Student: What surface does this minibinder cover on its target, a DUF1311 domain-containing protein from Alphaproteobacteria?

Target: MRLMITAAVMFLAAAGTAGAQNCDNPQTQTEMNRCAGQMYEVADAALNETYNEVRSHLDEAGLAQLVATQRAWIAFRDAECTFRSRGVEGGTIYSMIYSGCLTTLTEQRTADFEEMLACPEGDLSCPF

Starting binder: SKLDALKIFIKQLYKFGFSEEQIIDMGVEFWKEYIQDPDDLLDDEEIRKKVTYIVNKFYKKQQ

Computed backbone of the complex, before any changes:
Amino acid sequence: MRLMITAAVMFLAAAGTAGAQNCDNPQTQTEMNRCAGQMYEVADAALNETYNEVRSHLDEAGLAQLVATQRAWIAFRDAECTFRSRGVEGGTIYSMIYSGCLTTLTEQRTADFEEMLACPEGDLSCPF
Amino acid sequence: SKLDALKIFIKQLYKFGFSEEQIIDMGVEFWKEYIQDPDDLLDDEEIRKKVTYIVNKFYKKQQ
């Protein structure tokens, strides 16, 4: 058996228990790219949860309209971020910029859905 | 545009928790690598002024 018990104590230096990675102050472009991608995955998951909540309030006709808007929004998101990142295409920084753009648009979409879900009582302009 | 990419870069650096001074320093390196016109080189002081302006104008209010 290896005697690396002392090496296991070095986990105290990493007391953050971050597991996969610590995305505060990443030190390399590779880390920045990975961390930006992970932030997008978090934002995407939050949007999917919020989108599913919006779906739960709609009848069949409303759901069809919601699906149509979401498909159009996804196409816009992808095209917009392809366009906005074109200045760094081919650079090692590309995926960080692309993921950052996706995150921004996704957080805004989530906020828009959250505003709909917080529709005041009696507001006839509410889509529900 | 390359300036739009710089703005996205700066916003992402704020999300990573870098200090304002670190973000400006990294933005200067971004400028030198991606934005600088090889036919009209700006010196470091001028680049830093342009990057600092962007940081101050567009991202200080996000605090």

Tutor: It covers a largely hydrophobic patch of helices and loops, including the target's M32, M39, I93, M96 and I97, with R84 and E107 supplying charge. All structures and outcomes here are computed, not measured.

Student: The binder's Q12, in its first helix, rests against target A36 and M96. Does Q12F make the binder less sticky?

Tutor: Yes, it is predicted to be less sticky. No reliable binding arrangement emerges, so I can only infer that a rigid ring fits poorly here.

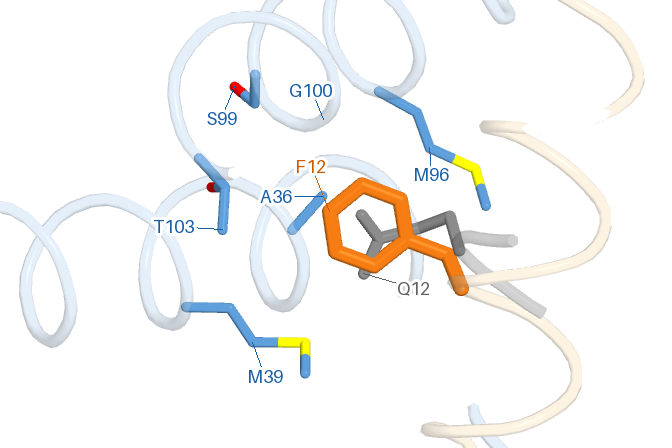
Q12F near target A36, M96 and G100, with the old side chain gray, the new one orange and target residues blue. Each close-up shows one of several predicted models, with close polar atoms joined by dashes; the text counts only contacts that most of the models share.

Student: Binder A5 grazes target R84, V88 and I97, while F18, in the binder's loop, meets N25, P26 and M32. Is A5P with F18M better, worse or a tie?

Tutor: Better, by prediction, making this the running best. P5 settles against V88, M18 gives up M32, and binder Q22 gains a hydrogen bond to target N25. Proline can suit a helix's opening turn, but neither substitution is isolated here.

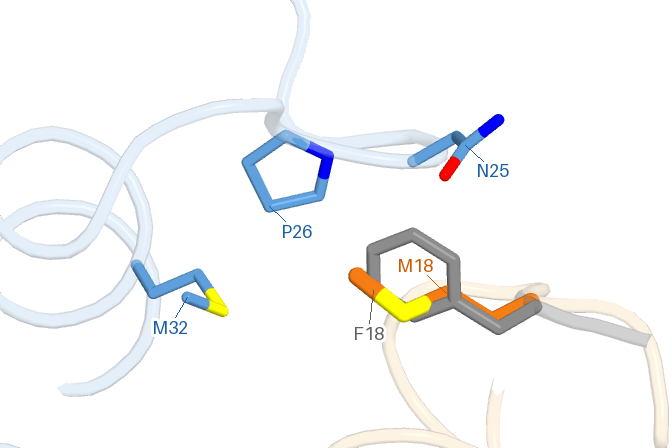
F18M beside target N25, P26 and M32.

Student: Binder F16 nestles among target P26, M32, C35, A36, M39 and M96, and its backbone hydrogen-bonds to N25. Would F16M plus Q12H, beside A36 and M96, give a stronger or weaker binder?

Tutor: Far weaker, the predictions say. M16 keeps the same partners, while H12 leaves A36 and M96 to hydrogen-bond with target G100's backbone. A ring at 12 or poorer filling at 16 could be responsible.

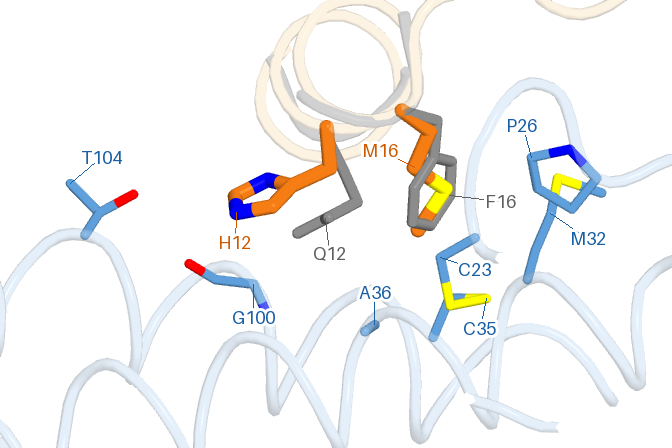
Q12H and F16M among target P26, M32, A36 and G100.

Student: Does Q12M alone damage the interface at target A36 and M96?

Tutor: No, predicted binding holds, and Q12 stays. Methionine keeps those partners and adds M39 and G100. A flexible, unbranched chain seems to suit this position, whether polar or not.

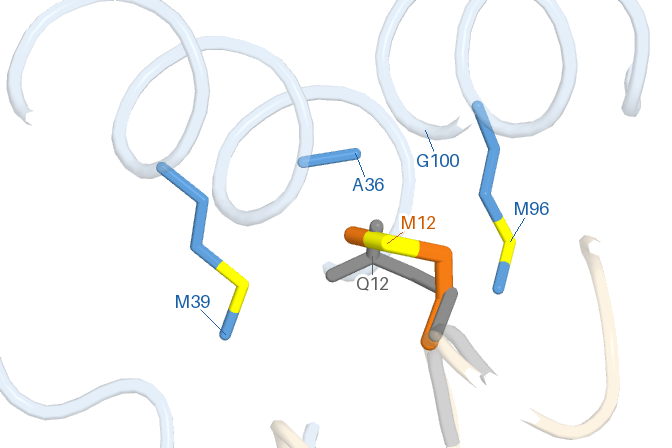
Q12M with target A36, M39, M96 and G100.

Student: Binder F9 lies against target I93, M96 and I97, and K11 just brushes T104. Do F9Y and K11R reduce stickiness?

Tutor: No, the modelled binder is about equally sticky, and neither is kept. The contacts are unchanged, plausibly because the aromatic ring and positive charge both survive.

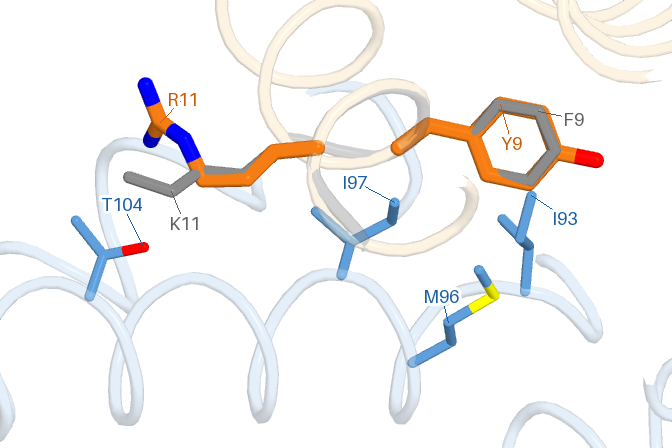
F9Y and K11R near target I93, M96, I97 and T104.

Student: Binder K15 touches target M39 and forms a salt bridge with E107. How would you tag K15R?

Tutor: Predicted better, so it joins the running best. Arginine keeps M39, reaches T103 and hydrogen-bonds to T104 and G100's backbone, while binder I8 gains target C101. Its broad guanidinium group probably bridges partners that lysine cannot.

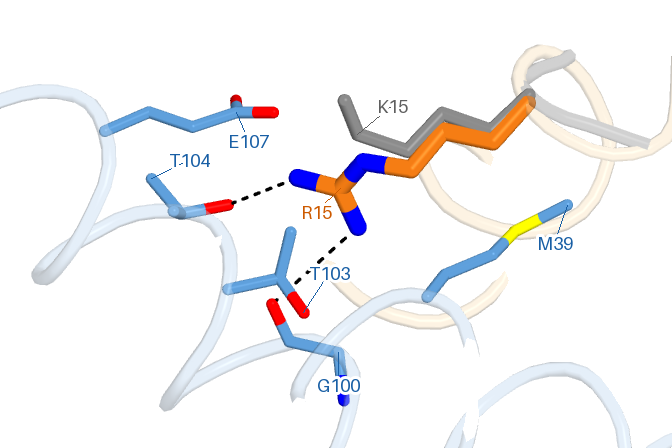
K15R with target M39, G100, T103, T104 and E107.

Student: Binder M18 touches target N25 and P26, and Q22, in the second helix, hydrogen-bonds to N25. Stronger or weaker with M18V and Q22M?

Tutor: Weaker in the predictions. The short valine hardly reaches N25, and M22 makes no lasting contact. Loosening the hold on that target loop is a likely cause.

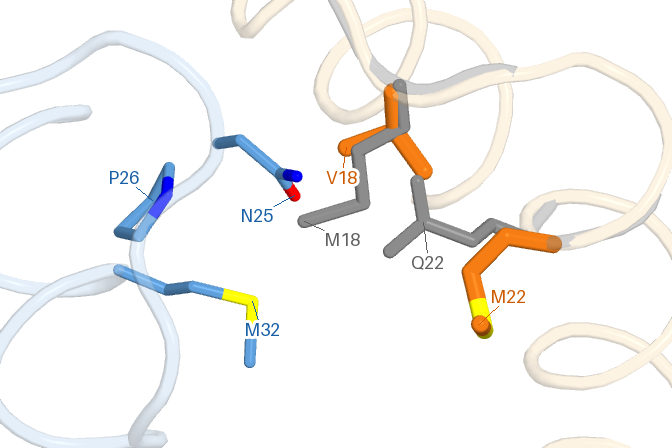
M18V and Q22M near target N25, P26 and M32.

Student: In the running best, P5 only skims target R84, G87, V88 and I97, and K11 skims T104. Do P5K and K11R harm the interface?

Tutor: Yes, predicted binding suffers greatly. K5 touches S85 and V88 and hydrogen-bonds to R86's backbone, and R11 meets T104. However, binder I8 loses target C101, and binder F30 loses V88. Since K11R appeared in a tie, I suspect P5K, which brings positive charge near the target's arginines.

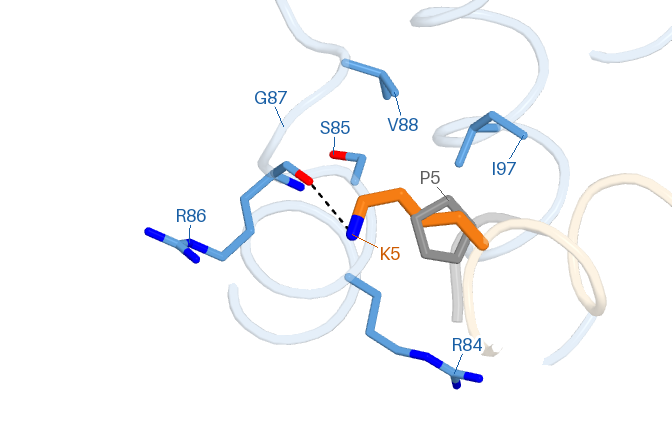
P5K beside target R84, S85, R86 and V88.

Student: Does reverting with M18F, at target N25 and P26, make the binder less sticky?

Tutor: No, predicted stickiness is similar, and M18 stays. The ring regains M32 while binder Q22 loses its hydrogen bond, perhaps an even trade. This hints that A5P drove the earlier gain.

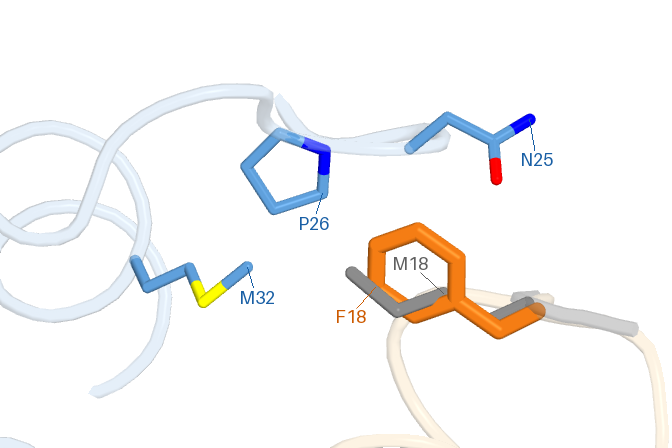
M18F with target N25, P26 and M32.

Student: And M18K, against the same N25 and P26: better, worse or tie?

Tutor: A predicted tie, so it is not adopted. Lysine hydrogen-bonds to N25 and P26's backbone, possibly offsetting the bond that binder Q22 loses. This position apparently accepts quite different chemistry.

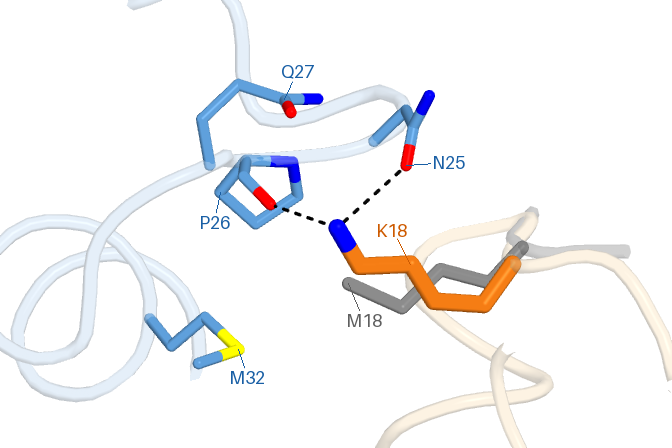
M18K near target N25, P26 and Q27.

Student: Back at F16, in the target pocket running from P26 to M96, would F16L bind more strongly or more weakly?

Tutor: More weakly, as modelled. Leucine keeps P26, M32, M39 and the backbone bond but loses C35, A36 and M96, and binder Q12 shifts from A36 toward G100. The pocket seems to need phenylalanine's broad ring.

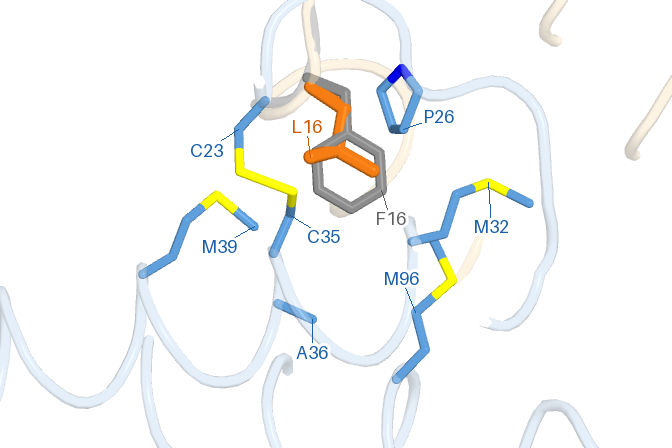
F16L among target P26, M32, C35, A36, M39 and M96.

Student: Binder R15 engages target M39, G100, T103 and T104, while F30, in the second helix, covers V88 and I93. Are R15D and F30V damaging?

Tutor: Yes, binding is expected to suffer. D15 retains only M39, V30 only I93, and binder F16 loses target M96. Both side chains shrink, and aspartate may repel target E107, so either substitution could matter.

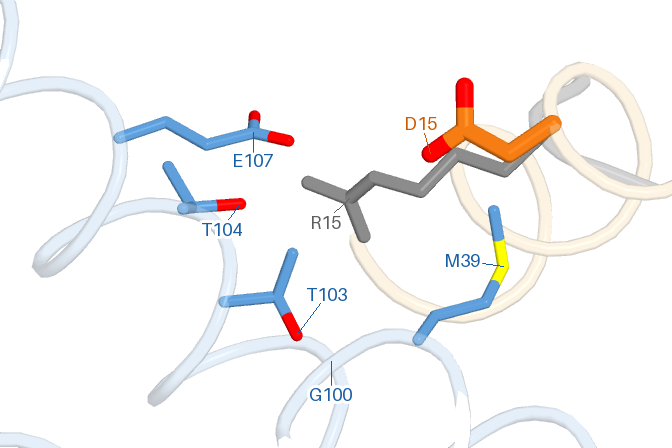
R15D near target M39, T103, T104 and E107.

Student: Binder E20, in the second helix, has no persistent target partner. Does E20K make the binder less sticky?

Tutor: No, it is predicted to be stickier, and becomes the running best. K20 has no persistent partner either, so contacts don't explain this. Longer-range electrostatics is one possibility.

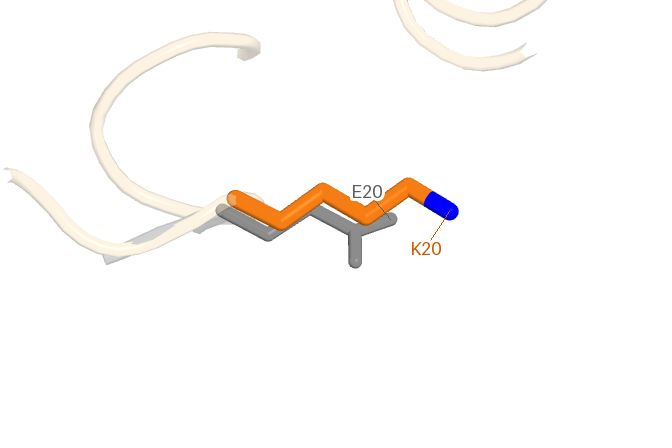
E20K, with no target residue close enough to be drawn.

Student: P5 still lightly touches target R84, G87, V88 and I97. What tag does P5H get?

Tutor: Worse, computationally. Histidine presses more closely on G87 and V88, yet that brings no benefit. Alongside the lysine variant, this suggests that proline's compactness or rigidity matters more than extra contact.

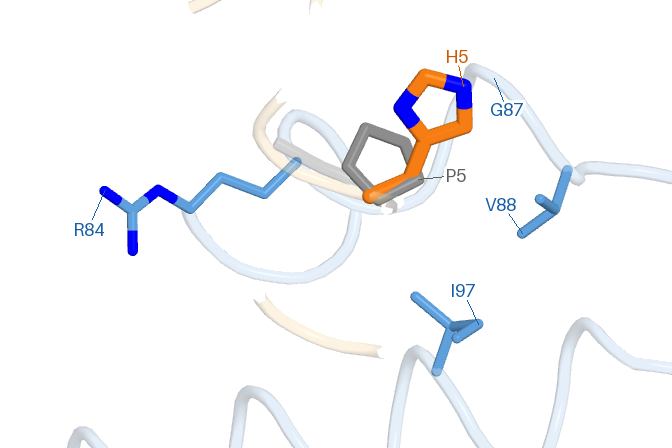
P5H beside target R84, G87, V88 and I97.

Student: With M18 on target N25 and P26, and Q22 bonded to N25, is M18F plus Q22E stronger or weaker?

Tutor: Neither; predicted binding is comparable, and the running best stands. F18 adds M32, E22 scarcely meets N25, and binder G17 gains a backbone hydrogen bond to N25. Q22's bond appears replaceable.

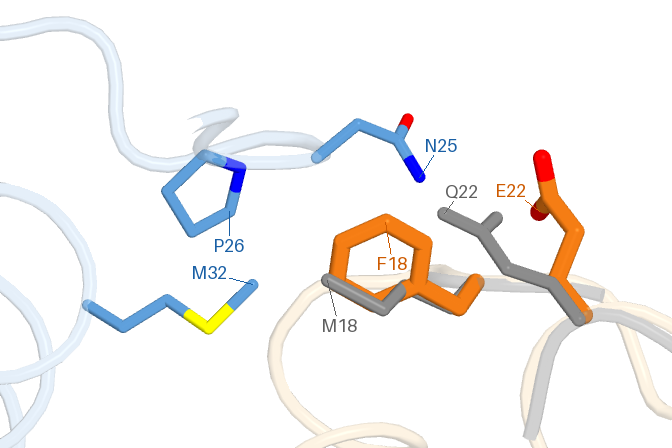
M18F and Q22E near target N25, P26 and M32.

Student: R15 now has a salt bridge to target E107 alongside its contacts with M39, G100, T103 and T104. Does R15K hurt the interface?

Tutor: Yes, modelled binding suffers. Lysine keeps M39 and the salt bridge but loses the rest, suggesting that arginine's advantage lies in hydrogen bonding and shape rather than charge alone.

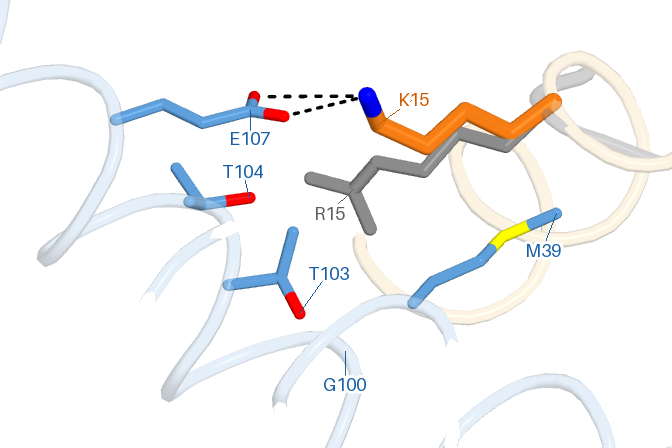
R15K with target M39, G100, T103, T104 and E107.

Student: Binder L13 leans on target M96, and M18 on N25 and P26. Do L13I and M18L lower stickiness?

Tutor: Yes, the prediction is less sticky. I13 and L18 only graze M96 and N25 respectively, and binder F16 and Q22 both lose their hydrogen bonds to N25. Altered branching may spoil the fit, though either substitution could be the cause.

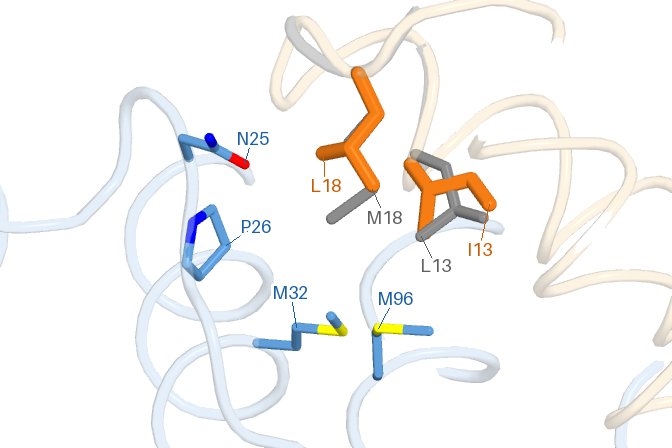
L13I and M18L near target N25, P26, M32 and M96.

Student: Which design is best overall?

Tutor: The one carrying A5P, K15R, F18M and E20K. It is predicted to bind far better than the start, with a confidently modelled interface.

Final binder: SKLDPLKIFIKQLYRFGMSKEQIIDMGVEFWKEYIQDPDDLLDDEEIRKKVTYIVNKFYKKQQ

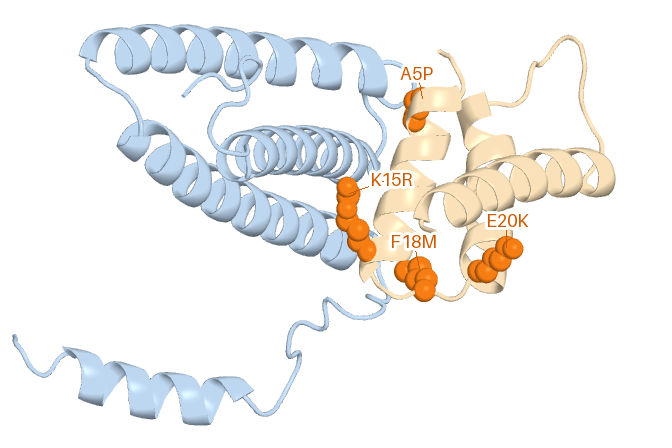
The final complex, with the target pale blue, the binder pale orange and side chains that differ from the start as orange spheres.

Student: So what does this target want from a binder?

Tutor: The predictions favor a hydrophobic first-helix face: binder I8 against target I97 and G100, an aromatic at 9 over I93, L13 on M96, and phenylalanine at 16 filling the pocket around M32, C35 and M39. Binder M26, F30 and Y34 extend the cover over target M32, V88 and I93, and binder D4 pairs with target R84, although these are not tested individually.

They also favor proline at binder position 5, glutamine or methionine at 12, arginine at 15 to hydrogen-bond with target G100 and T104, and lysine over glutamate at 20. Position 18 accepts methionine, phenylalanine or lysine beside target N25.

They disfavor larger polar side chains at 5, rings at 12, leucine at 16, and lysine or aspartate at 15. Valine or leucine at 18 also looks unpromising, though that, like several of these cautions, rests on paired substitutions.